Interviewer: What is the target, and where does the binder sit?

Designer: It is a bacterial ketosteroid isomerase. The binder, a nanobody, is modelled against a site made of a tryptophan-bearing helix, nearby strands and several loops. All structures and binding effects here come from a structure prediction model, not from experiments.

Interviewer: The target sequence is: MNTLDIANKLVDLCKQGKNDEAKALYASDAVSVEAITMPGAEQETRGLAAIKAKGEWWRANHEIHSASVTGPWPHGNRFVVGFQYDVTNKPSGRRMKMDEVGLFTIQDGKIVREEYFYAGGA

The starting nanobody, numbered sequentially rather than by an antibody scheme, is: EVQLVESGGGLVQPGGSLRLSCAASGFTFSTKDIIGWVRRAPGKGEELVARILLKNGATSYADSVKGRFTISADISKNTAYLQMNSLRVEDTAVYYCAKGPGKLGYSIGFFDYWGQGTLVTVSS

A model of the two together, with the target as the first chain:
């Protein structure tokens, strides 16, 4: 699959809430990066198993009231996708709206890197 | 009981200063934790204004407060602080302390403990 094919499939699977199936698009050594920089801080989650664990933790700790997916916006071997959530954080009971953008990099027909950007000054 | 308790809010004139405290109770801060201060102004969404990674003391600030606010933590006292200087009317908000496991992410979606908030009112 080329970059646009992967981008369209990722968006389609995310719209359906098929998180496990979406991870089949990833290389086993893929890296997830938080784009918010703190000097000397580790921003990376390395490996698909660790990326899945991060997502599983997040979903276990949030009640999703609504979600939407925007894009994709492709350029070269990369594409951007927007994600919008209305959630309740279960441990705290706080309801929050999240608006984030993911930048995805493709190599050898697989997602090798995802990088997240957050609205609201995060 | 496990909780974060904020204190130090109140009424202050523009240009004034306040120091907020956030004490953990029923658990202790770990060097792996990230502590954040999040504010909610009337009619507005949440804004993450400051963060500190306890592992190495790294900090980050929203552009709206950079140069005026300073986050710090004292793990031995199980307490984090927000020093707020040169306060403006637009800093009026309820300020929440929050804690999360820093290894998973740094956005407000990765905080798992939140305080009840302390009101800061900046007005003449």
């Amino acid at each position: 699959m080329n970059t646009l094919d992967i981008a369209n499939k990722l968006v389609d699977l995310c719209k359906q809430g098929k998180n496990d199936e979406a991870k089949a698009l990833y290389a086993s050594d893929a890296v997830s990066v938080e784009a918010i920089t703190m000097p000397g801080a580790e921003q990376e989650t390395r490996g698909l198993a660790a990326i899945k664990a991060k997502g599983e933790w997040w979903r276990a700790n949030h009640e999703i009231h609504s979600a939407s997916v925007t894009g994709p916006w492709p350029h070269g071997n990369r594409f951007v996708v927007g994600f919008q959530y209305d959630v309740t954080n279960k441990p705290s009971g706080r309801r929050m709206k999240m608006d984030e953008v993911g930048l995805f990099t493709i190599q050898d027909g697989k997602i090798v890197r995802e990088e997240y950007f957050y609205a609201g000054g995060a | 009981e496990v909780q974060l308790v904020e204190s130090g809010g109140g009424l202050v004139q523009p240009g004034g200063s306040l120091r907020l405290s956030c004490a953990a109770s029923g658990f202790t801060f770990s060097t792996k934790d990230i502590i954040g201060w999040v504010r909610r102004a009337p009619g507005k969404g949440e804004e993450l204004v400051a963060r500190i990674l306890l592992k190495n003391g790294a900090t980050s600030y929203a552009d709206s407060v950079k140069g005026r606010f300073t986050i710090s933590a004292d793990i031995s006292k199980n307490t984090a602080y927000l020093q707020m200087n040169s306060l403006r009317v637009e800093d009026t908000a309820v300020y929440y302390c929050a804690k999360g496991p820093g290894k998973l992410g740094y956005s407000i979606g990765f905080f798992d403990y939140w305080g009840q908030g302390t009101l800061v009112t900046v007005s003449s």

Each candidate is compared with the reference, the best design so far. What does S107→M in CDR3 do?

Designer: It is predicted to bind worse. Serine rests against target Y118, whereas the methionine candidate has no reliable placement. The longer side chain may not fit there.

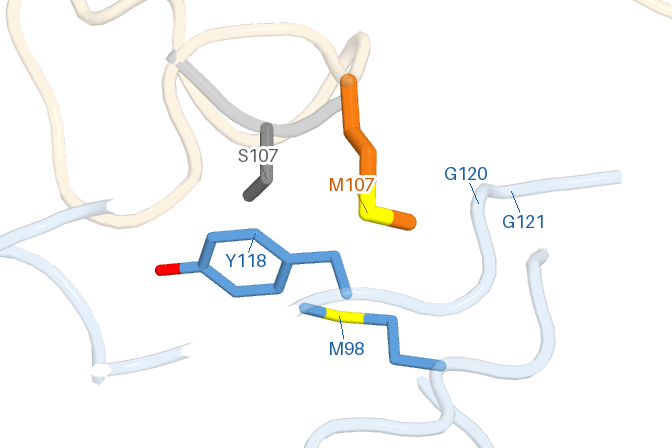
S107→M near target M98 and Y118, with the old side chain gray, the new one orange and target residues blue. Throughout, dashed lines are the polar contacts of just the one model drawn; the discussion ignores those that don't recur across predictions.

Interviewer: And F110→M, also in CDR3?

Designer: Predicted affinity falls. Phenylalanine lies against target K54, W57 and W58 on the helix. Methionine's contacts are uncertain, but a flexible chain plausibly matches those tryptophans less well than a flat ring.

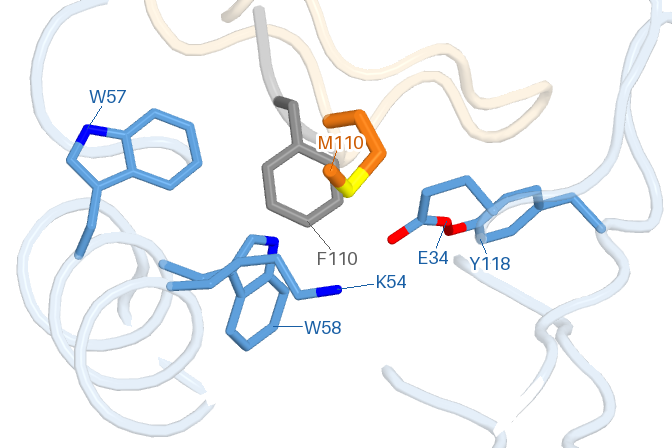
F110→M with target K54, W57 and W58.

Interviewer: What about P101→L, earlier in that loop?

Designer: The calculation disfavors it. Proline touches target W57, and with leucine no dependable arrangement emerges. Proline's rigidity may help shape the loop.

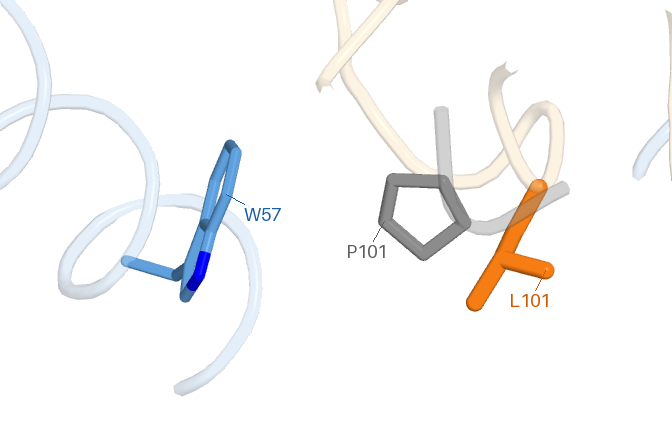
P101→L beside target W57.

Interviewer: How does A58→W in CDR2 fare?

Designer: It is predicted to diminish binding. Alanine only grazes target M38 and P39. The tryptophan candidate cannot be placed with confidence, perhaps because it crowds that target loop.

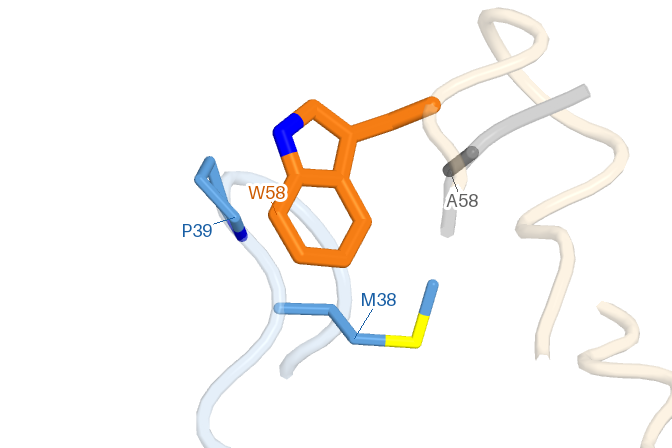
A58→W beside target M38 and P39.

Interviewer: What happens with S107→P?

Designer: This is predicted to destabilize the complex. Whether proline keeps serine's contact with target Y118 is unclear. Since methionine also loses, the position may need a small residue that leaves the backbone unconstrained.

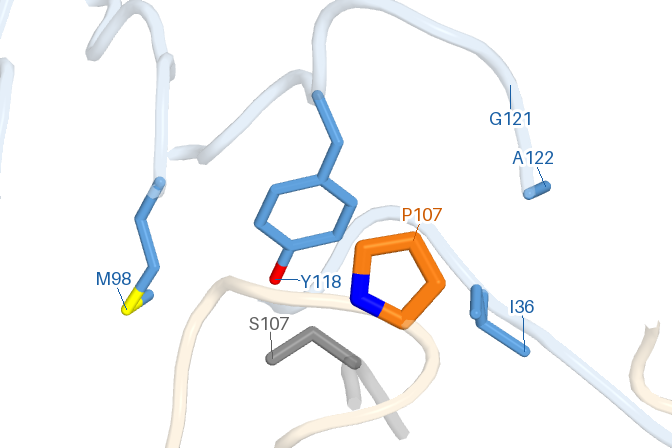
S107→P near target I36, M98 and Y118.

Interviewer: And F111→R in CDR3?

Designer: Predicted affinity falls sharply. The phenylalanine's backbone hydrogen-bonds to target N89, while the arginine candidate has no trustworthy pose. Arginine has the same backbone atoms, so I infer that the ring helps hold them in position.

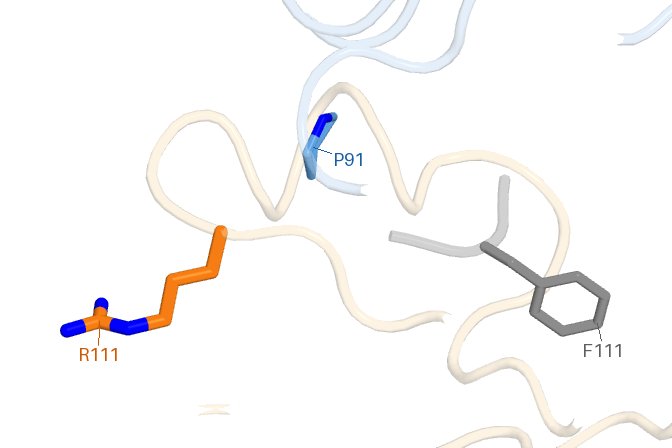
F111→R laid onto the earlier design's pose, near target P91.

Interviewer: What does L53→I do in CDR2?

Designer: It is predicted to bind far worse. Leucine sits against target A41, and isoleucine's contacts are unresolved. The two are equal in size, so branching next to the backbone may be the trouble.

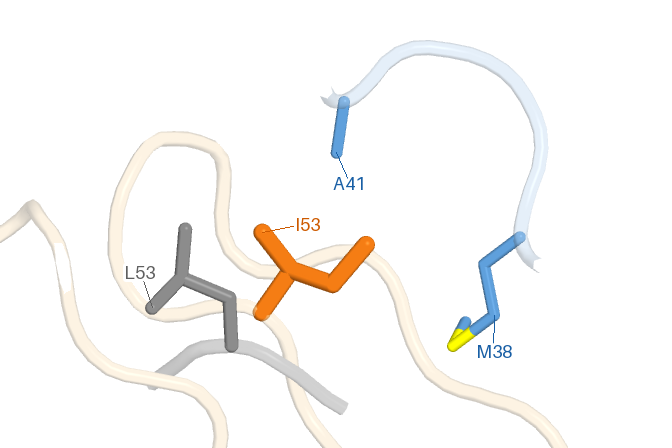
L53→I with target M38 and A41.

Interviewer: How about L104→D in CDR3?

Designer: It is disfavored by the calculation. Leucine meets target K54 and W57. Aspartate could in principle pair with the lysine, but no convincing complex supports that. The patch probably prefers a nonpolar partner.

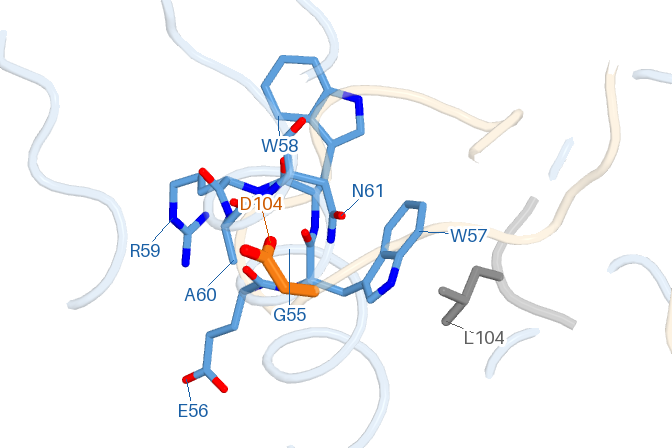
L104→D laid onto the earlier design's pose, near target W57, W58 and N61.

Interviewer: And A58→V?

Designer: That candidate is predicted to bind worse. Alanine's faint contact with target M38 and P39 gives way to an uncertain pose. Both larger replacements lose, which suggests limited room.

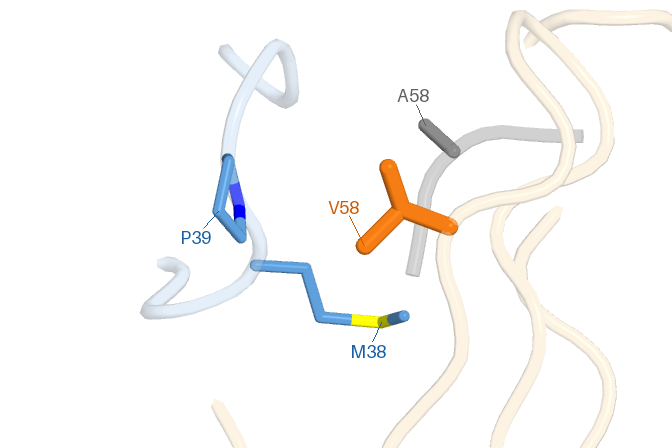
A58→V beside target M38 and P39.

Interviewer: What comes of D112→T in CDR3?

Designer: It is predicted to boost binding and becomes the reference. Both residues lie against target W57, and binder Y106 loses its contact with target M38, so the contacts alone don't explain the gain. A neutral side chain with a methyl group may suit the tryptophan better than a charge.

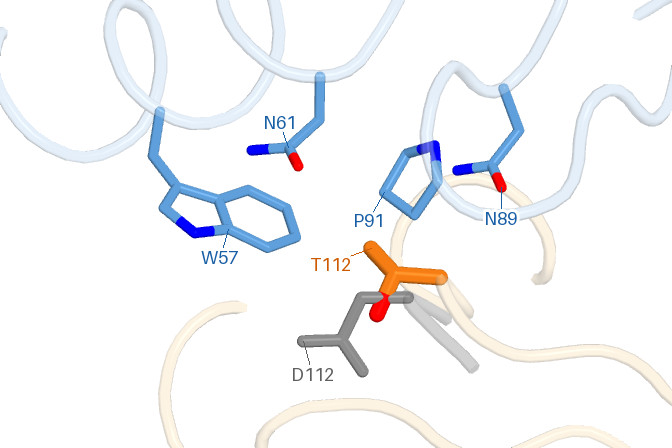
D112→T with target W57, N61, N89 and P91.

Interviewer: With T112 carried forward, what does L53→V do?

Designer: The calculation strongly disfavors it. Leucine reaches target A41, but the valine candidate finds no clear placement. Valine, like isoleucine, branches next to the backbone, again suggesting that leucine's shape matters.

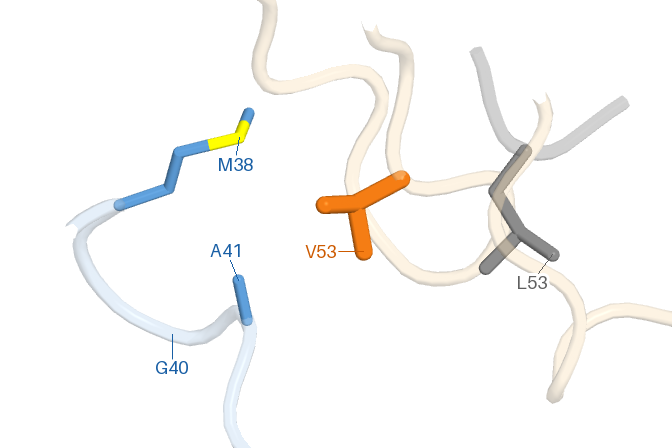
L53→V with target M38, G40 and A41.

Interviewer: And L104→F?

Designer: Predicted affinity rises, and this change joins T112 in the reference. Just before it, leucine touches only target W57, whereas phenylalanine reaches target K54 too. Binder F110 loses contact with target W58, but a broad ring against the tryptophan and the lysine's carbon chain may outweigh that.

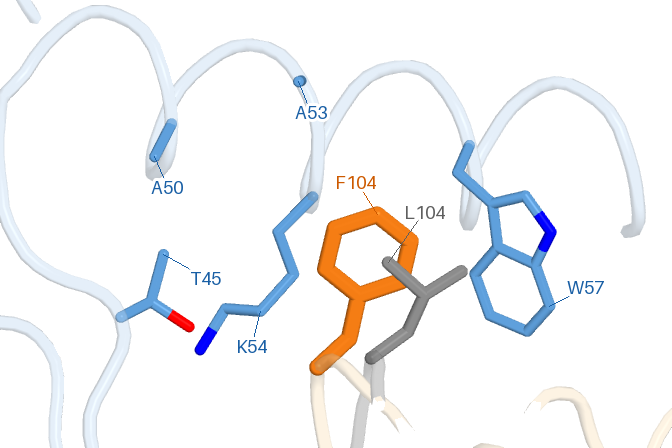
L104→F with target A53, K54 and W57.

Interviewer: How does I108→V in CDR3 fare?

Designer: It is predicted to destabilize the complex greatly. Isoleucine merely brushes target M96, and valine's position is unreliable, so the contacts don't account for so large an effect.

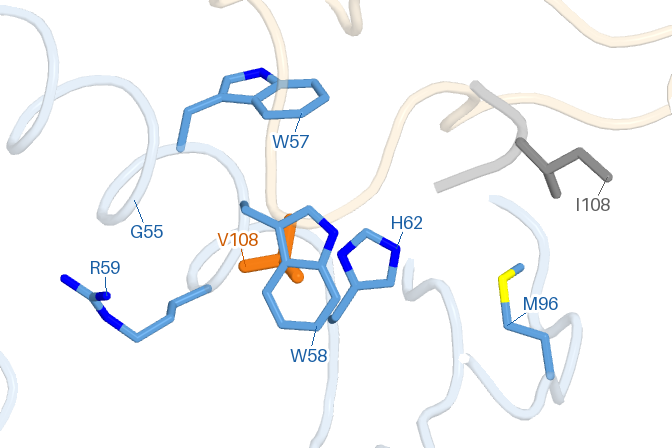
I108→V laid onto the earlier design's pose, near target W58, H62 and M96.

Interviewer: What about its neighbor, G109→P?

Designer: Predicted affinity falls steeply. Glycine's backbone hydrogen-bonds to target W58, and the proline candidate yields no credible arrangement. Proline's ring restricts the backbone and may force an unsuitable loop shape.

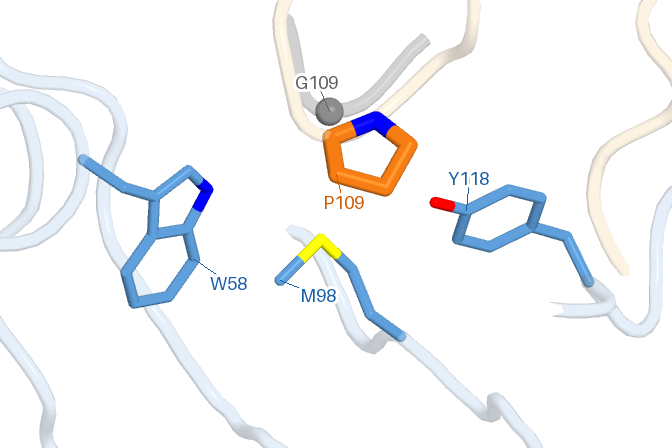
G109→P with target W58, M98 and Y118.

Interviewer: And G109→H?

Designer: This one is predicted to bind better and becomes the reference. The backbone bond to target W58 gives way to side-chain contacts with target M98 and Y118, so the ring plausibly covers strand surface that glycine leaves bare. Elsewhere, binder N56 gains a hydrogen bond to the backbone of target P39, and binder A58 settles against that proline. Binder Y106 regains target M38 while losing its packing against target E42. These shifts may contribute too.

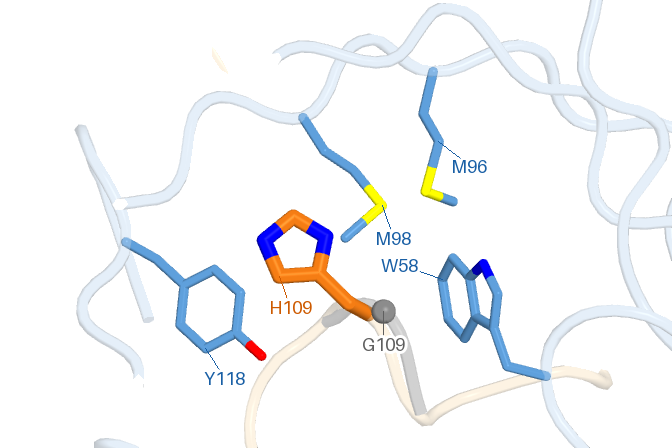
G109→H with target W58, M96, M98 and Y118.

Interviewer: From there, what does Y106→L in CDR3 do?

Designer: It is predicted to diminish binding severely. Tyrosine spans target T37, M38 and A41 and hydrogen-bonds to the backbone of target E42. Leucine keeps only M38, which binder I34 stops touching. Binder R51 gains contact with target I36, and binder H109 and F110 engage target W58, but apparently none of this replaces tyrosine's reach and hydrogen bond.

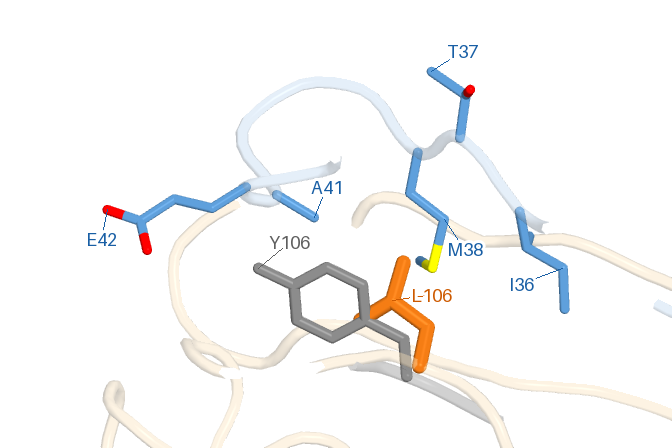
Y106→L with target T37, M38, A41 and E42.

Interviewer: And F104→Y?

Designer: Predicted affinity is essentially unchanged, so the reference keeps phenylalanine. Both rings contact target A53, K54 and W57, and the hydroxyl seems to add nothing.

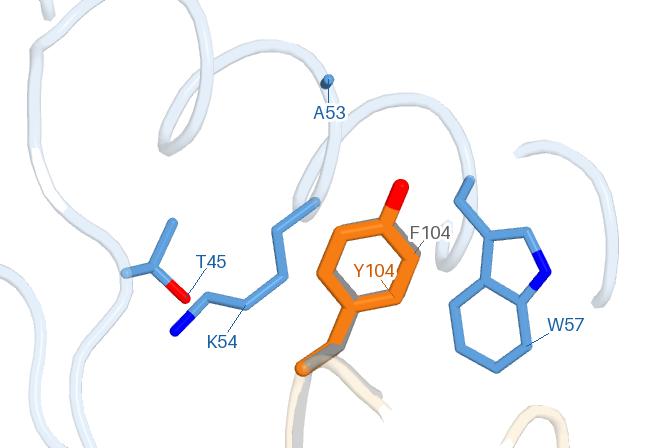
F104→Y with target A53, K54 and W57.

Interviewer: Which design ranks best overall?

Designer: The one carrying L104→F/G109→H/D112→T. It is predicted to bind far better than the start, though confidence in its modelled interface is only moderate.

Its sequence is: EVQLVESGGGLVQPGGSLRLSCAASGFTFSTKDIIGWVRRAPGKGEELVARILLKNGATSYADSVKGRFTISADISKNTAYLQMNSLRVEDTAVYYCAKGPGKFGYSIHFFTYWGQGTLVTVSS

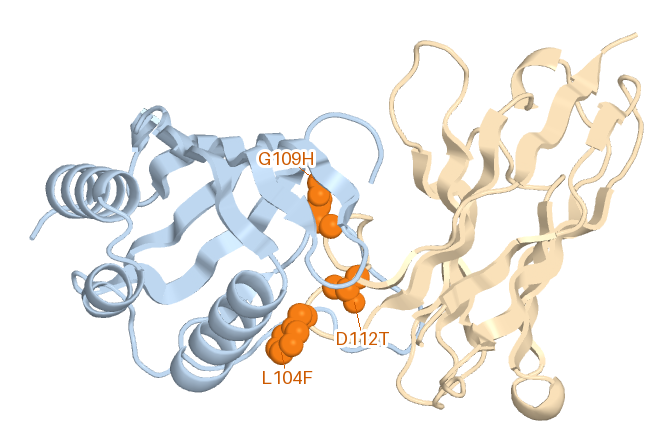
The whole final complex, target pale blue and binder pale orange, with the side chains from L104→F/G109→H/D112→T as orange spheres.

Interviewer: So what does this target want from a binder?

Designer: The predictions favor rings and uncharged side chains around target W57: on the binder, proline at 101, phenylalanine or tyrosine at 104, phenylalanine at 110, and threonine over aspartate at 112. Facing target Y118, they favor serine at 107 and histidine at 109, which also reaches target M98.

Along the target loop from T37 to E42, they favor tyrosine at binder position 106, leucine at 53 and a small alanine at 58. The framework takes part too, with binder E46 forming a salt bridge to target R94 and binder W114 lying against it, though no candidate tests those positions.

The calculations argue against aspartate at 104, methionine at 110, leucine at 101, extra bulk at 58, and methionine or proline at 107. The largest predicted penalties come from isoleucine or valine at 53, leucine at 106, valine at 108, proline at 109 and arginine at 111. Several of these swap one hydrophobic residue for another, so shape appears to matter here as well as chemical class.